The target is the Co-chaperone DjlA N-terminal domain-containing protein from Cohnella.

Target sequence: MFLHFIQEREQREAFLELAHAVANADGFVSGNEKRYLQSVCSELGLEDHLRIVPPSRELEEVLSEIRDRRVQHLFFLEILLLAYADGDYSDEEKQIVMDMKRAFDIPDETYEAFKSWAISYDRLRTQGMQLILNPID

Starting minibinder: GPYPQRPGETDAERRARYRRDREALNRIDDLLMAFAAGRITQDELVSRTQAVVRDNDLAKKDVYRLLFYFLFVNGGDQSMLDALKRIVAQ

This is the structural model for those sequences.
């Protein structure tokens, strides 16, 4: 959604590694998560990495490379959107989100604001699909 | 938030229910892909998807979310849109 603001290729690749780690956190990738990853690859211009993304580096190493505060917040929000792809997330996905919150030094009030926004976004896009399929005529 | 625990449900039972519900949604995704590829008919798609929804007590919001992600990436022609309307019709 906001990933086209990331200009550096290394940061784009780091995000994709992180996104794959979140999607594979419990060893099960849902159809919604696969679709989200496809859209991430397209938005980042990394379509050739979707099927053959190598095993992630350690999560801590990936996160340590992101020093720009705005990029950290962008990464965090987009990972929340991935984690909410099914309307809620697994315990393993929750742990990665909390590890990111710690690594990026995200305060509780900022975390709650991002989480509240991600939940609202999920609700609105679901309602939008309902309107497309069952228009008021 | 985490998939909420029901009264009397252990943590292991909650995780199993989460996995089961997500697997049911993935079966619907596979049916959508099969229809888009011409491997099953519209009637087969509708009938089998409605059975998965019913047999697993899937919430309508979860079905609409699945359809959103499917169409956002894959698009759909009028035949696909007609099928999806039938799936969500009550």
């Amino acid at each position: 959604m906001f990933l086209h603001f990331i200009q550096e290729r290394e940061q784009r690749e780091a995000f994709l590694e992180l996104a794959h780690a979140v999607a594979n956190a419990d060893g099960f990738v849902s159809g919604n998560e696969k679709r989200y990853l496809q859209s991430v690859c397209s938005e980042l211009g990394l379509e050739d990495h979707l099927r053959i993304v190598p095993p992630s580096r350690e999560l801590e190493e990936v996160l340590s490379e992101i020093r720009d505060r705005r990029v950290q917040h962008l990464f965090f929000l987009e990972i929340l959107l991935l984690a909410y792809a099914d309307g809620d997330y697994s315990d393993e996905e929750k742990q990665i989100v909390m590890d990111m919150k710690r690594a990026f030094d995200i305060p509780d009030e900022t975390y709650e604001a991002f989480k509240s926004w991600a939940i609202s976004y999920d609700r609105l896009r679901t309602q939008g699909m309902q309107l497309i399929l069952n228009p008021i005529d | 938030g985490p998939y909420p625990q029901r009264p009397g449900e252990t943590d292991a039972e909650r995780r199993a229910r989460y996995r089961r519900d997500r697997e049911a949604l993935n079966r619907i995704d596979d049916l959508l892909m099969a229809f888009a590829a011409g491997r099953i008919t519209q009637d087969e798609l509708v009938s089998r998807t409605q059975a998965v929804v019913r047999d697993n007590d899937l919430a309508k919001k979860d079905v609409y979310r699945l359809l959103f992600y499917f169409l956002f990436v894959n698009g759909g022609d009028q035949s696909m849109l007609d099928a999806l309307k039938r799936i969500v019709a009550q």

All structures and effects on binding described here are computed predictions, not measurements.

## Design 1: F68→W

Q: Binder F68, in helix 3, rests against target R125 and M129. How would the binder fare with F68→W?

A: Likely far better than the start, and this becomes the baseline. W68 keeps the same partners, while binder Y69 loses target Y36. The larger ring probably covers the arginine and methionine side chains more fully.

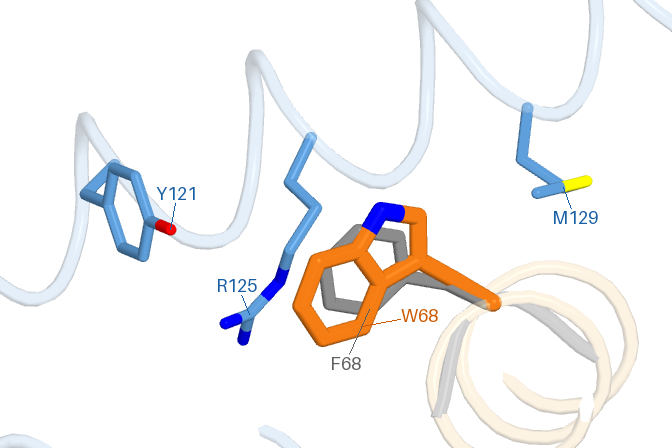
F68→W, with the old side chain gray, the new one orange, and target Y121, R125 and M129 blue. Only one of the repeated predictions is pictured each time, with dashes for its possible hydrogen bonds; the text goes by what most predictions agree on, which may be fewer bonds.

## Design 2: K61→E

Q: Binder K61, in helix 3, grazes target T126. Is K61→E a gain, a loss or a wash?

A: A predicted wash, so the baseline stays. E61 sits more firmly against T126, but binder R65 loses its hydrogen bond to the target D86 backbone. The two effects may cancel.

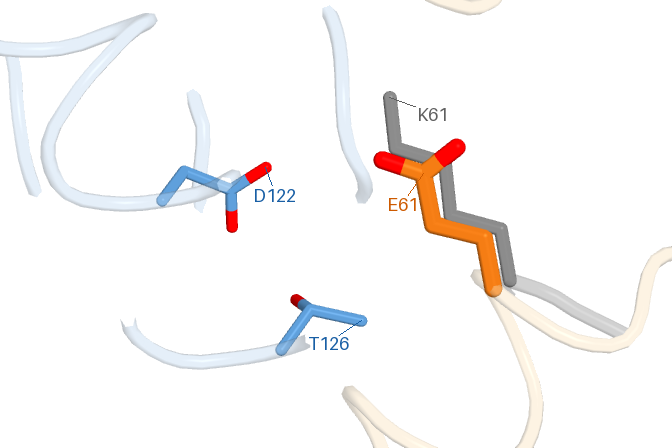
K61→E beside target D122 and T126.

## Design 3: L66→V

Q: Binder L66, in helix 3, just reaches target N32. After L66→V, how well does the design bind?

A: Probably about as well as before, and it is not kept. Valine also only brushes N32, suggesting that this position contributes little directly.

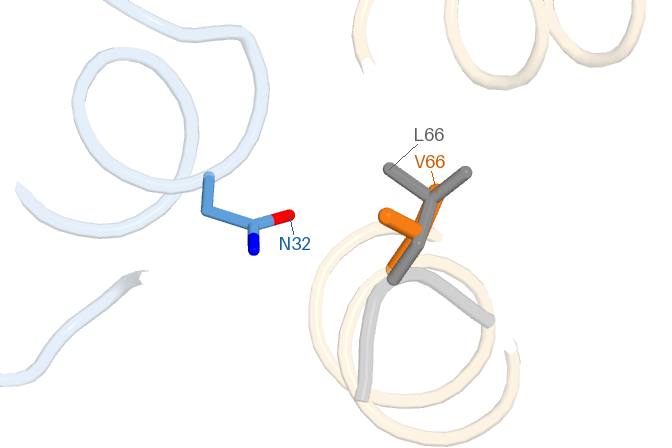
L66→V beside target N32.

## Design 4: K61→E + F72→H

Q: In binder helix 3, K61 grazes target T126 and F72 lies against target S39. How would K61→E + F72→H fare?

A: Likely better than the baseline, and both mutations carry forward. E61 and H72 touch those same partners lightly. Since K61→E alone makes little difference, histidine is the likelier cause, perhaps because a smaller, polar ring suits the serine hydroxyl.

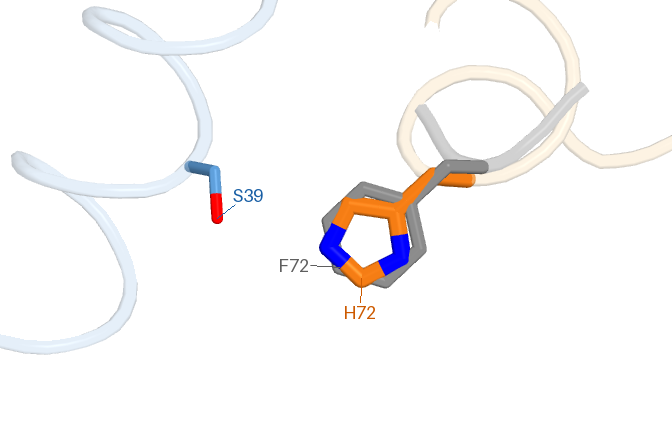
F72→H beside target S39.

## Design 5: R22→L + Y64→L

Q: Binder R22, in helix 1, forms salt bridges with target D26, E33 and D86, and both lies against target F28 and hydrogen-bonds to its backbone. Binder Y64, in helix 3, covers target M129, Q130 and L133. Does R22→L + Y64→L gain, lose or break even?

A: It is predicted to lose and is dropped. L22 touches F28 and D86 without any polar bonds, and L64 trades L133 for target T126. Leucine cannot balance the acidic patch and has less reach than tyrosine, so either mutation could be responsible.

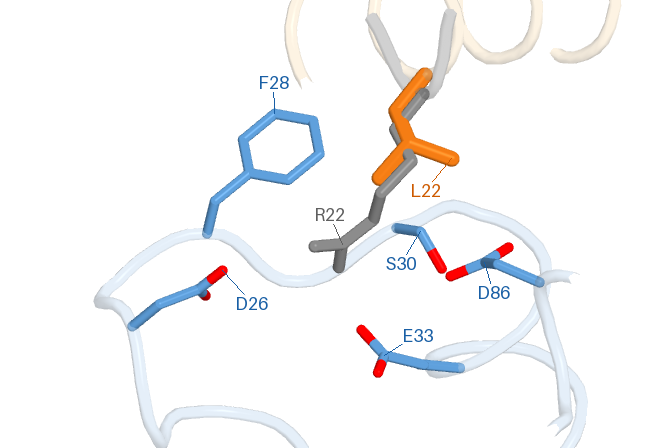
R22→L among target D26, F28, S30, E33 and D86.

## Design 6: D29→H + L84→W

Q: Binder D29, in helix 1, forms a salt bridge with target R35, and binder L84, in helix 4, meets target L133. How is binding after D29→H + L84→W?

A: Probably far weaker, so the baseline stands. The binder cannot be placed reliably, leaving no contacts to interpret. A lost charge pair or crowding by tryptophan are both plausible causes.

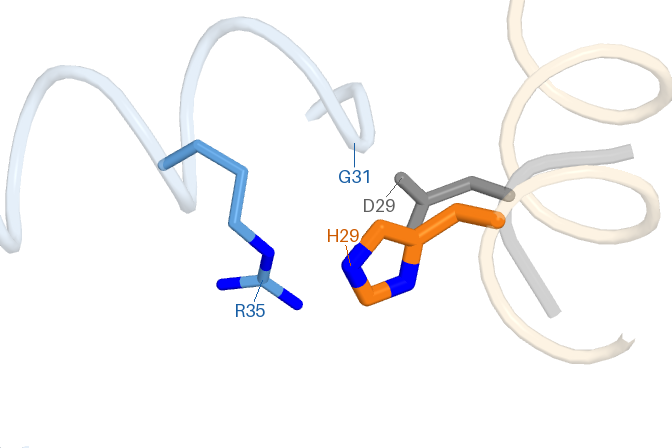
D29→H near target G31 and R35.

## Design 7: L31→N + L66→V

Q: Binder L31, in helix 1, has no consistent target partner, and binder L66 brushes target N32. How would L31→N + L66→V compare with the baseline?

A: Likely on par, and neither is kept. N31 also finds no partner and V66 still skims N32, so both positions seem peripheral to binding.

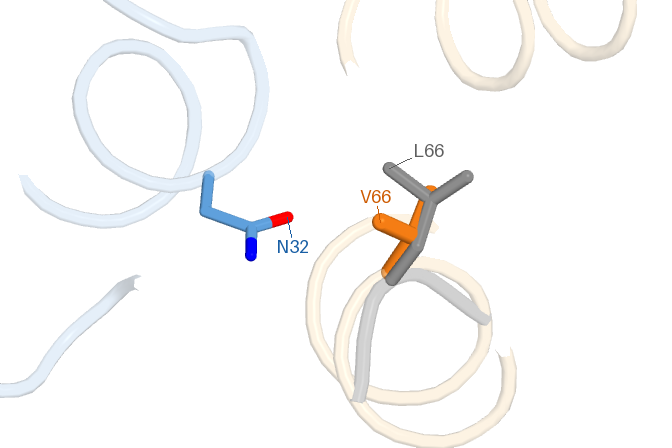
L66→V near target N32.

## Design 8: D21→F + L81→F

Q: Neither binder D21, in helix 1, nor L81, in helix 4, holds a lasting contact with the target. Is D21→F + L81→F a gain, a loss or a wash?

A: A predicted gain, and the new baseline. F21 grazes target D86, F81 settles against target L133, and binder Y69 regains target Y36. Added hydrophobic contact may help, as may removing a negative charge near D86.

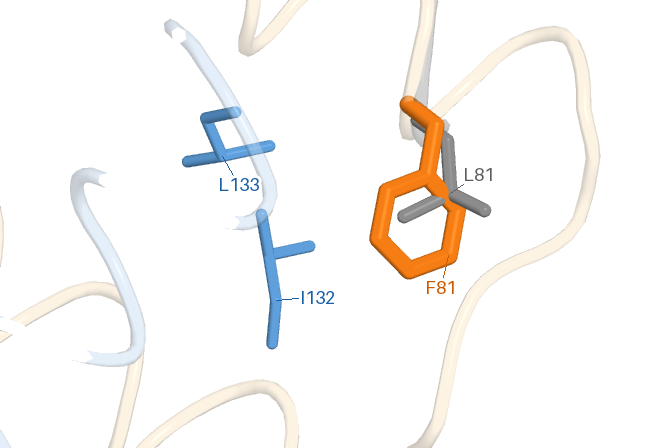
L81→F beside target I132 and L133.

## Design 9: N26→S + F81→L

Q: Binder N26, in helix 1, touches target F28 and S30 and hydrogen-bonds to the target G31 backbone. Binder F81 meets target L133. How well does the design bind after N26→S + F81→L?

A: Probably about as well as before, and the baseline is unchanged. Serine preserves the hydrogen bond, while L81 hardly reaches L133. This hints that F81 is not the sole source of the previous gain, though S26 could be compensating.

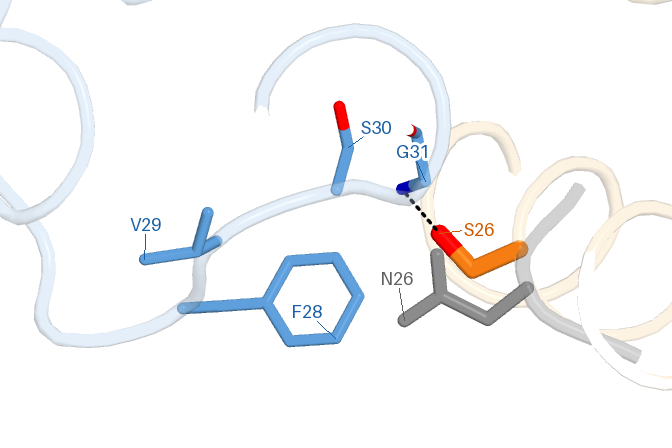
N26→S beside target F28, V29, S30 and G31.

## Design 10: R19→E + D29→P

Q: In binder helix 1, R19 leans on target F28 and D29 pairs with target R35. How would a binder carrying R19→E + D29→P fare?

A: Likely worse than the baseline, so both are dropped. E19 has no stable contact, and P29 touches R35 without a salt bridge. Proline may also distort the helix, and glutamate may be unwelcome near target D26.

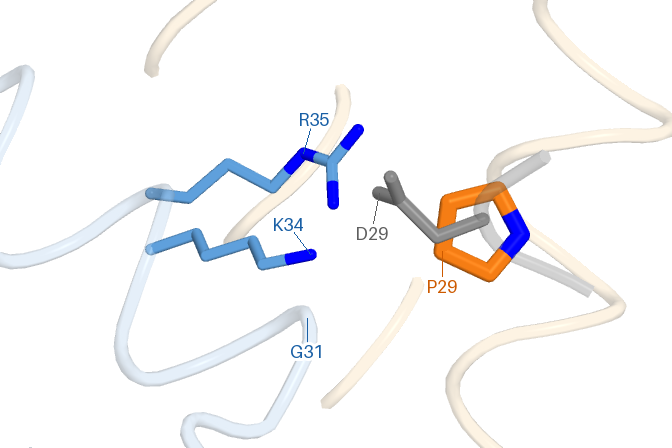
D29→P near target G31, K34 and R35.

## Design 11: R19→K

Q: Binder R19 rests on target F28. Does R19→K gain, lose or break even?

A: It is predicted to break even and is not adopted. Lysine keeps the charge but lets go of F28, suggesting that this contact is dispensable.

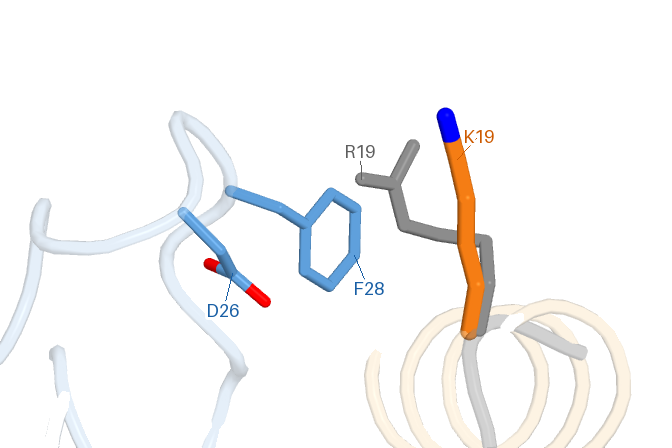
R19→K near target D26 and F28.

## Design 12: R19→F + M33→D

Q: In binder helix 1, R19 touches target F28 and M33 lies along target R35. How is binding after R19→F + M33→D?

A: Probably much the same, so the baseline holds. F19 meets F28, and D33 forms a salt bridge with R35. These attractive pairings may simply replace contacts of similar worth.

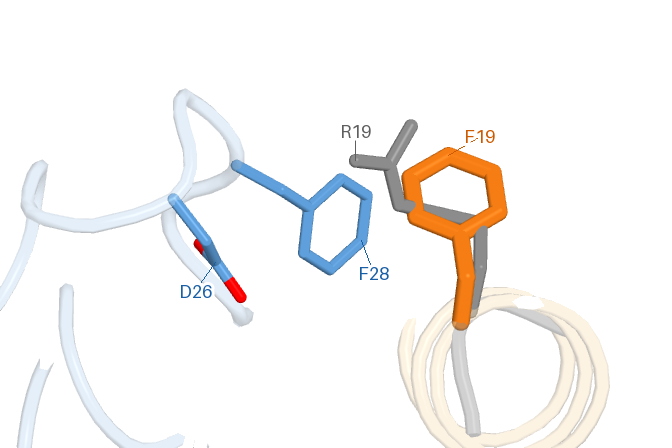
R19→F near target D26 and F28.

## Design 13: Y69→T

Q: Binder Y69, in helix 3, nestles among target N32, R35, Y36, A85 and R125, hydrogen-bonding to R125. How would Y69→T fare?

A: Likely worse than the baseline, so tyrosine stays. Threonine reaches only N32 and R35. It is apparently too short to fill the pocket or bring its hydroxyl to R125.

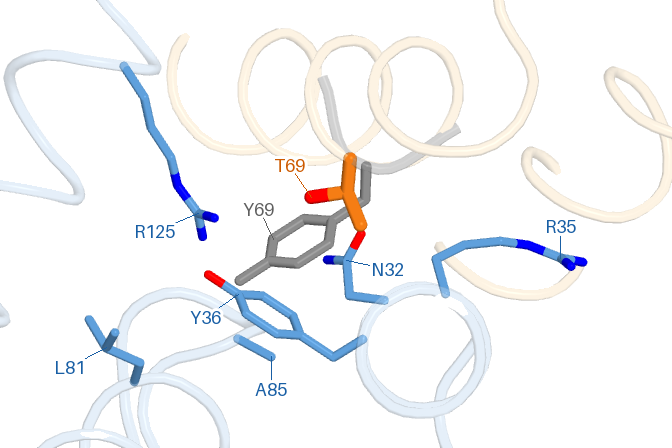
Y69→T among target N32, R35, Y36, L81, A85 and R125.

## Design 14: Y64→N + Y69→L

Q: Binder Y64 covers target M129, Q130 and L133, while binder Y69 fills the pocket beside target R125. Is Y64→N + Y69→L a gain, a loss or a wash?

A: A predicted loss, and neither is kept. N64 gains target T126 and a hydrogen bond to Q130 but gives up L133, and L69 touches only target N32. The new bond seemingly cannot make up for the missing rings.

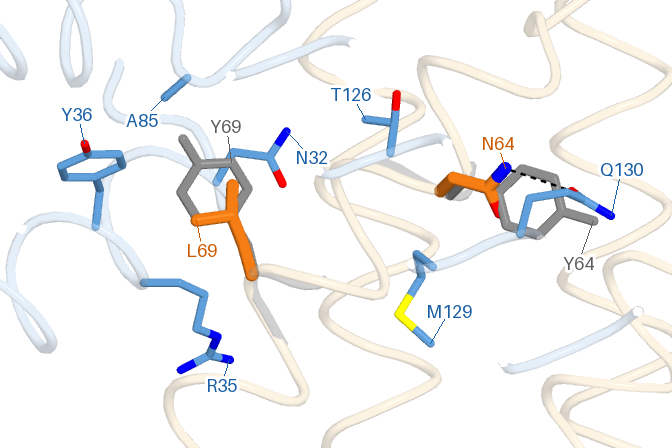
Y64→N + Y69→L with target N32, R35, Y36, A85, T126, M129 and Q130.

## Design 15: G1→D + Y69→L

Q: Binder G1, in the N-terminal loop, skims target D88, Y89 and K94, and binder Y69 occupies its pocket. How well does the design bind after G1→D + Y69→L?

A: Probably less well, so the baseline remains. D1 forms a salt bridge with K94, but L69 reaches only target N32 and Y36. Given the other replacements of Y69, losing tyrosine is the likelier cause.

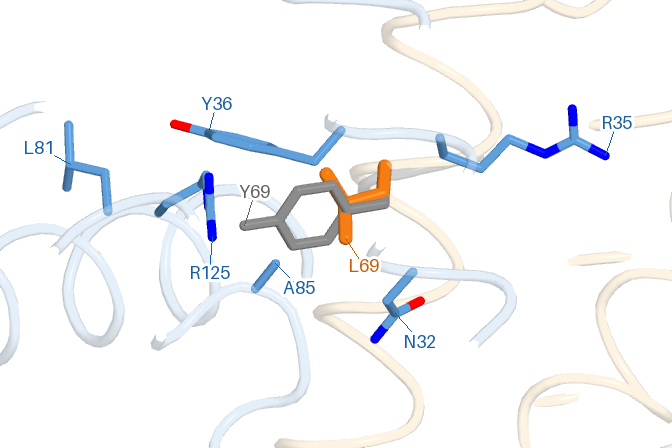
Y69→L among target N32, R35, Y36, L81, A85 and R125.

## Design 16: P2→R + M33→K

Q: Binder P2, in the N-terminal loop, touches target D91, and binder M33 lies along target R35. How would P2→R + M33→K fare?

A: Likely worse than the baseline, and both are dropped. R2 shifts to target G87 and D88, making a backbone hydrogen bond to D88, while K33 puts a positive charge beside R35. Repulsion may be the cost, or a loop loosened by losing proline.

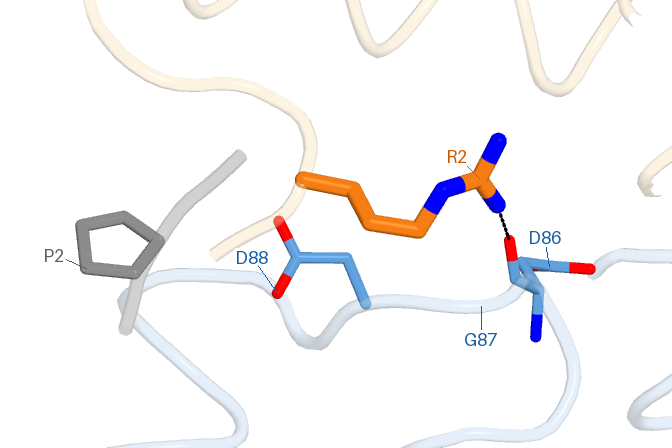
P2→R near target D86, G87 and D88, with the old binder laid onto the new pose.

## Design 17: N26→F + K85→E

Q: Binder N26 sits against target F28 and S30 and bonds to the target G31 backbone. Binder K85, in helix 4, grazes target L133. Does N26→F + K85→E gain, lose or break even?

A: It is predicted to lose heavily and is discarded. No reliable bound arrangement emerges, so contacts cannot say why. Unlike asparagine or serine, phenylalanine cannot make the hydrogen bond and may crowd the target loop, though the charge reversal could also contribute.

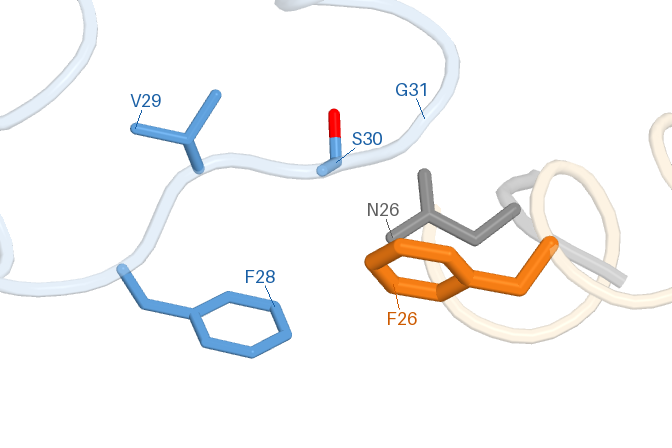
N26→F beside target F28, V29, S30 and G31.

## What the predictions favor

Design 8 is the best overall and is predicted to bind far better than the start. It carries D21→F + K61→E + F68→W + F72→H + L81→F.

Final sequence: GPYPQRPGETDAERRARYRRFREALNRIDDLLMAFAAGRITQDELVSRTQAVVRDNDLAKEDVYRLLWYFLHVNGGDQSMFDALKRIVAQ

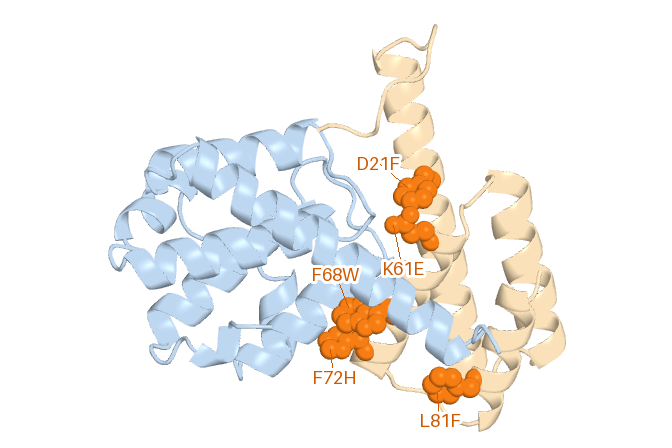
The final complex, with the target pale blue, the binder pale orange and side chains that differ from the start as orange spheres.

The predictions favor large aromatic side chains on binder helix 3. The clearest evidence, from single mutations, supports W68 against target R125 and M129, and Y69 in the pocket between target Y36 and R125. Binder Y64, F81 and L84 gather around target L133. A polar ring appears to suit binder position 72, where histidine hydrogen-bonds to target S39 in the final model.

On binder helix 1, they favor complementary charge and compact polar groups: R22 against target D26 and E33, D29 against target R35, and asparagine or serine at 26 for the target G31 backbone. Binder positions 19, 31, 61 and 66 tolerate some change.

Above all, the predictions argue against shrinking binder Y69. Less certainly, because the mutations come in pairs, they disfavor removing the charges at 22 and 29, shrinking Y64, adding bulk at 26 or 84, and placing a positive charge beside target R35.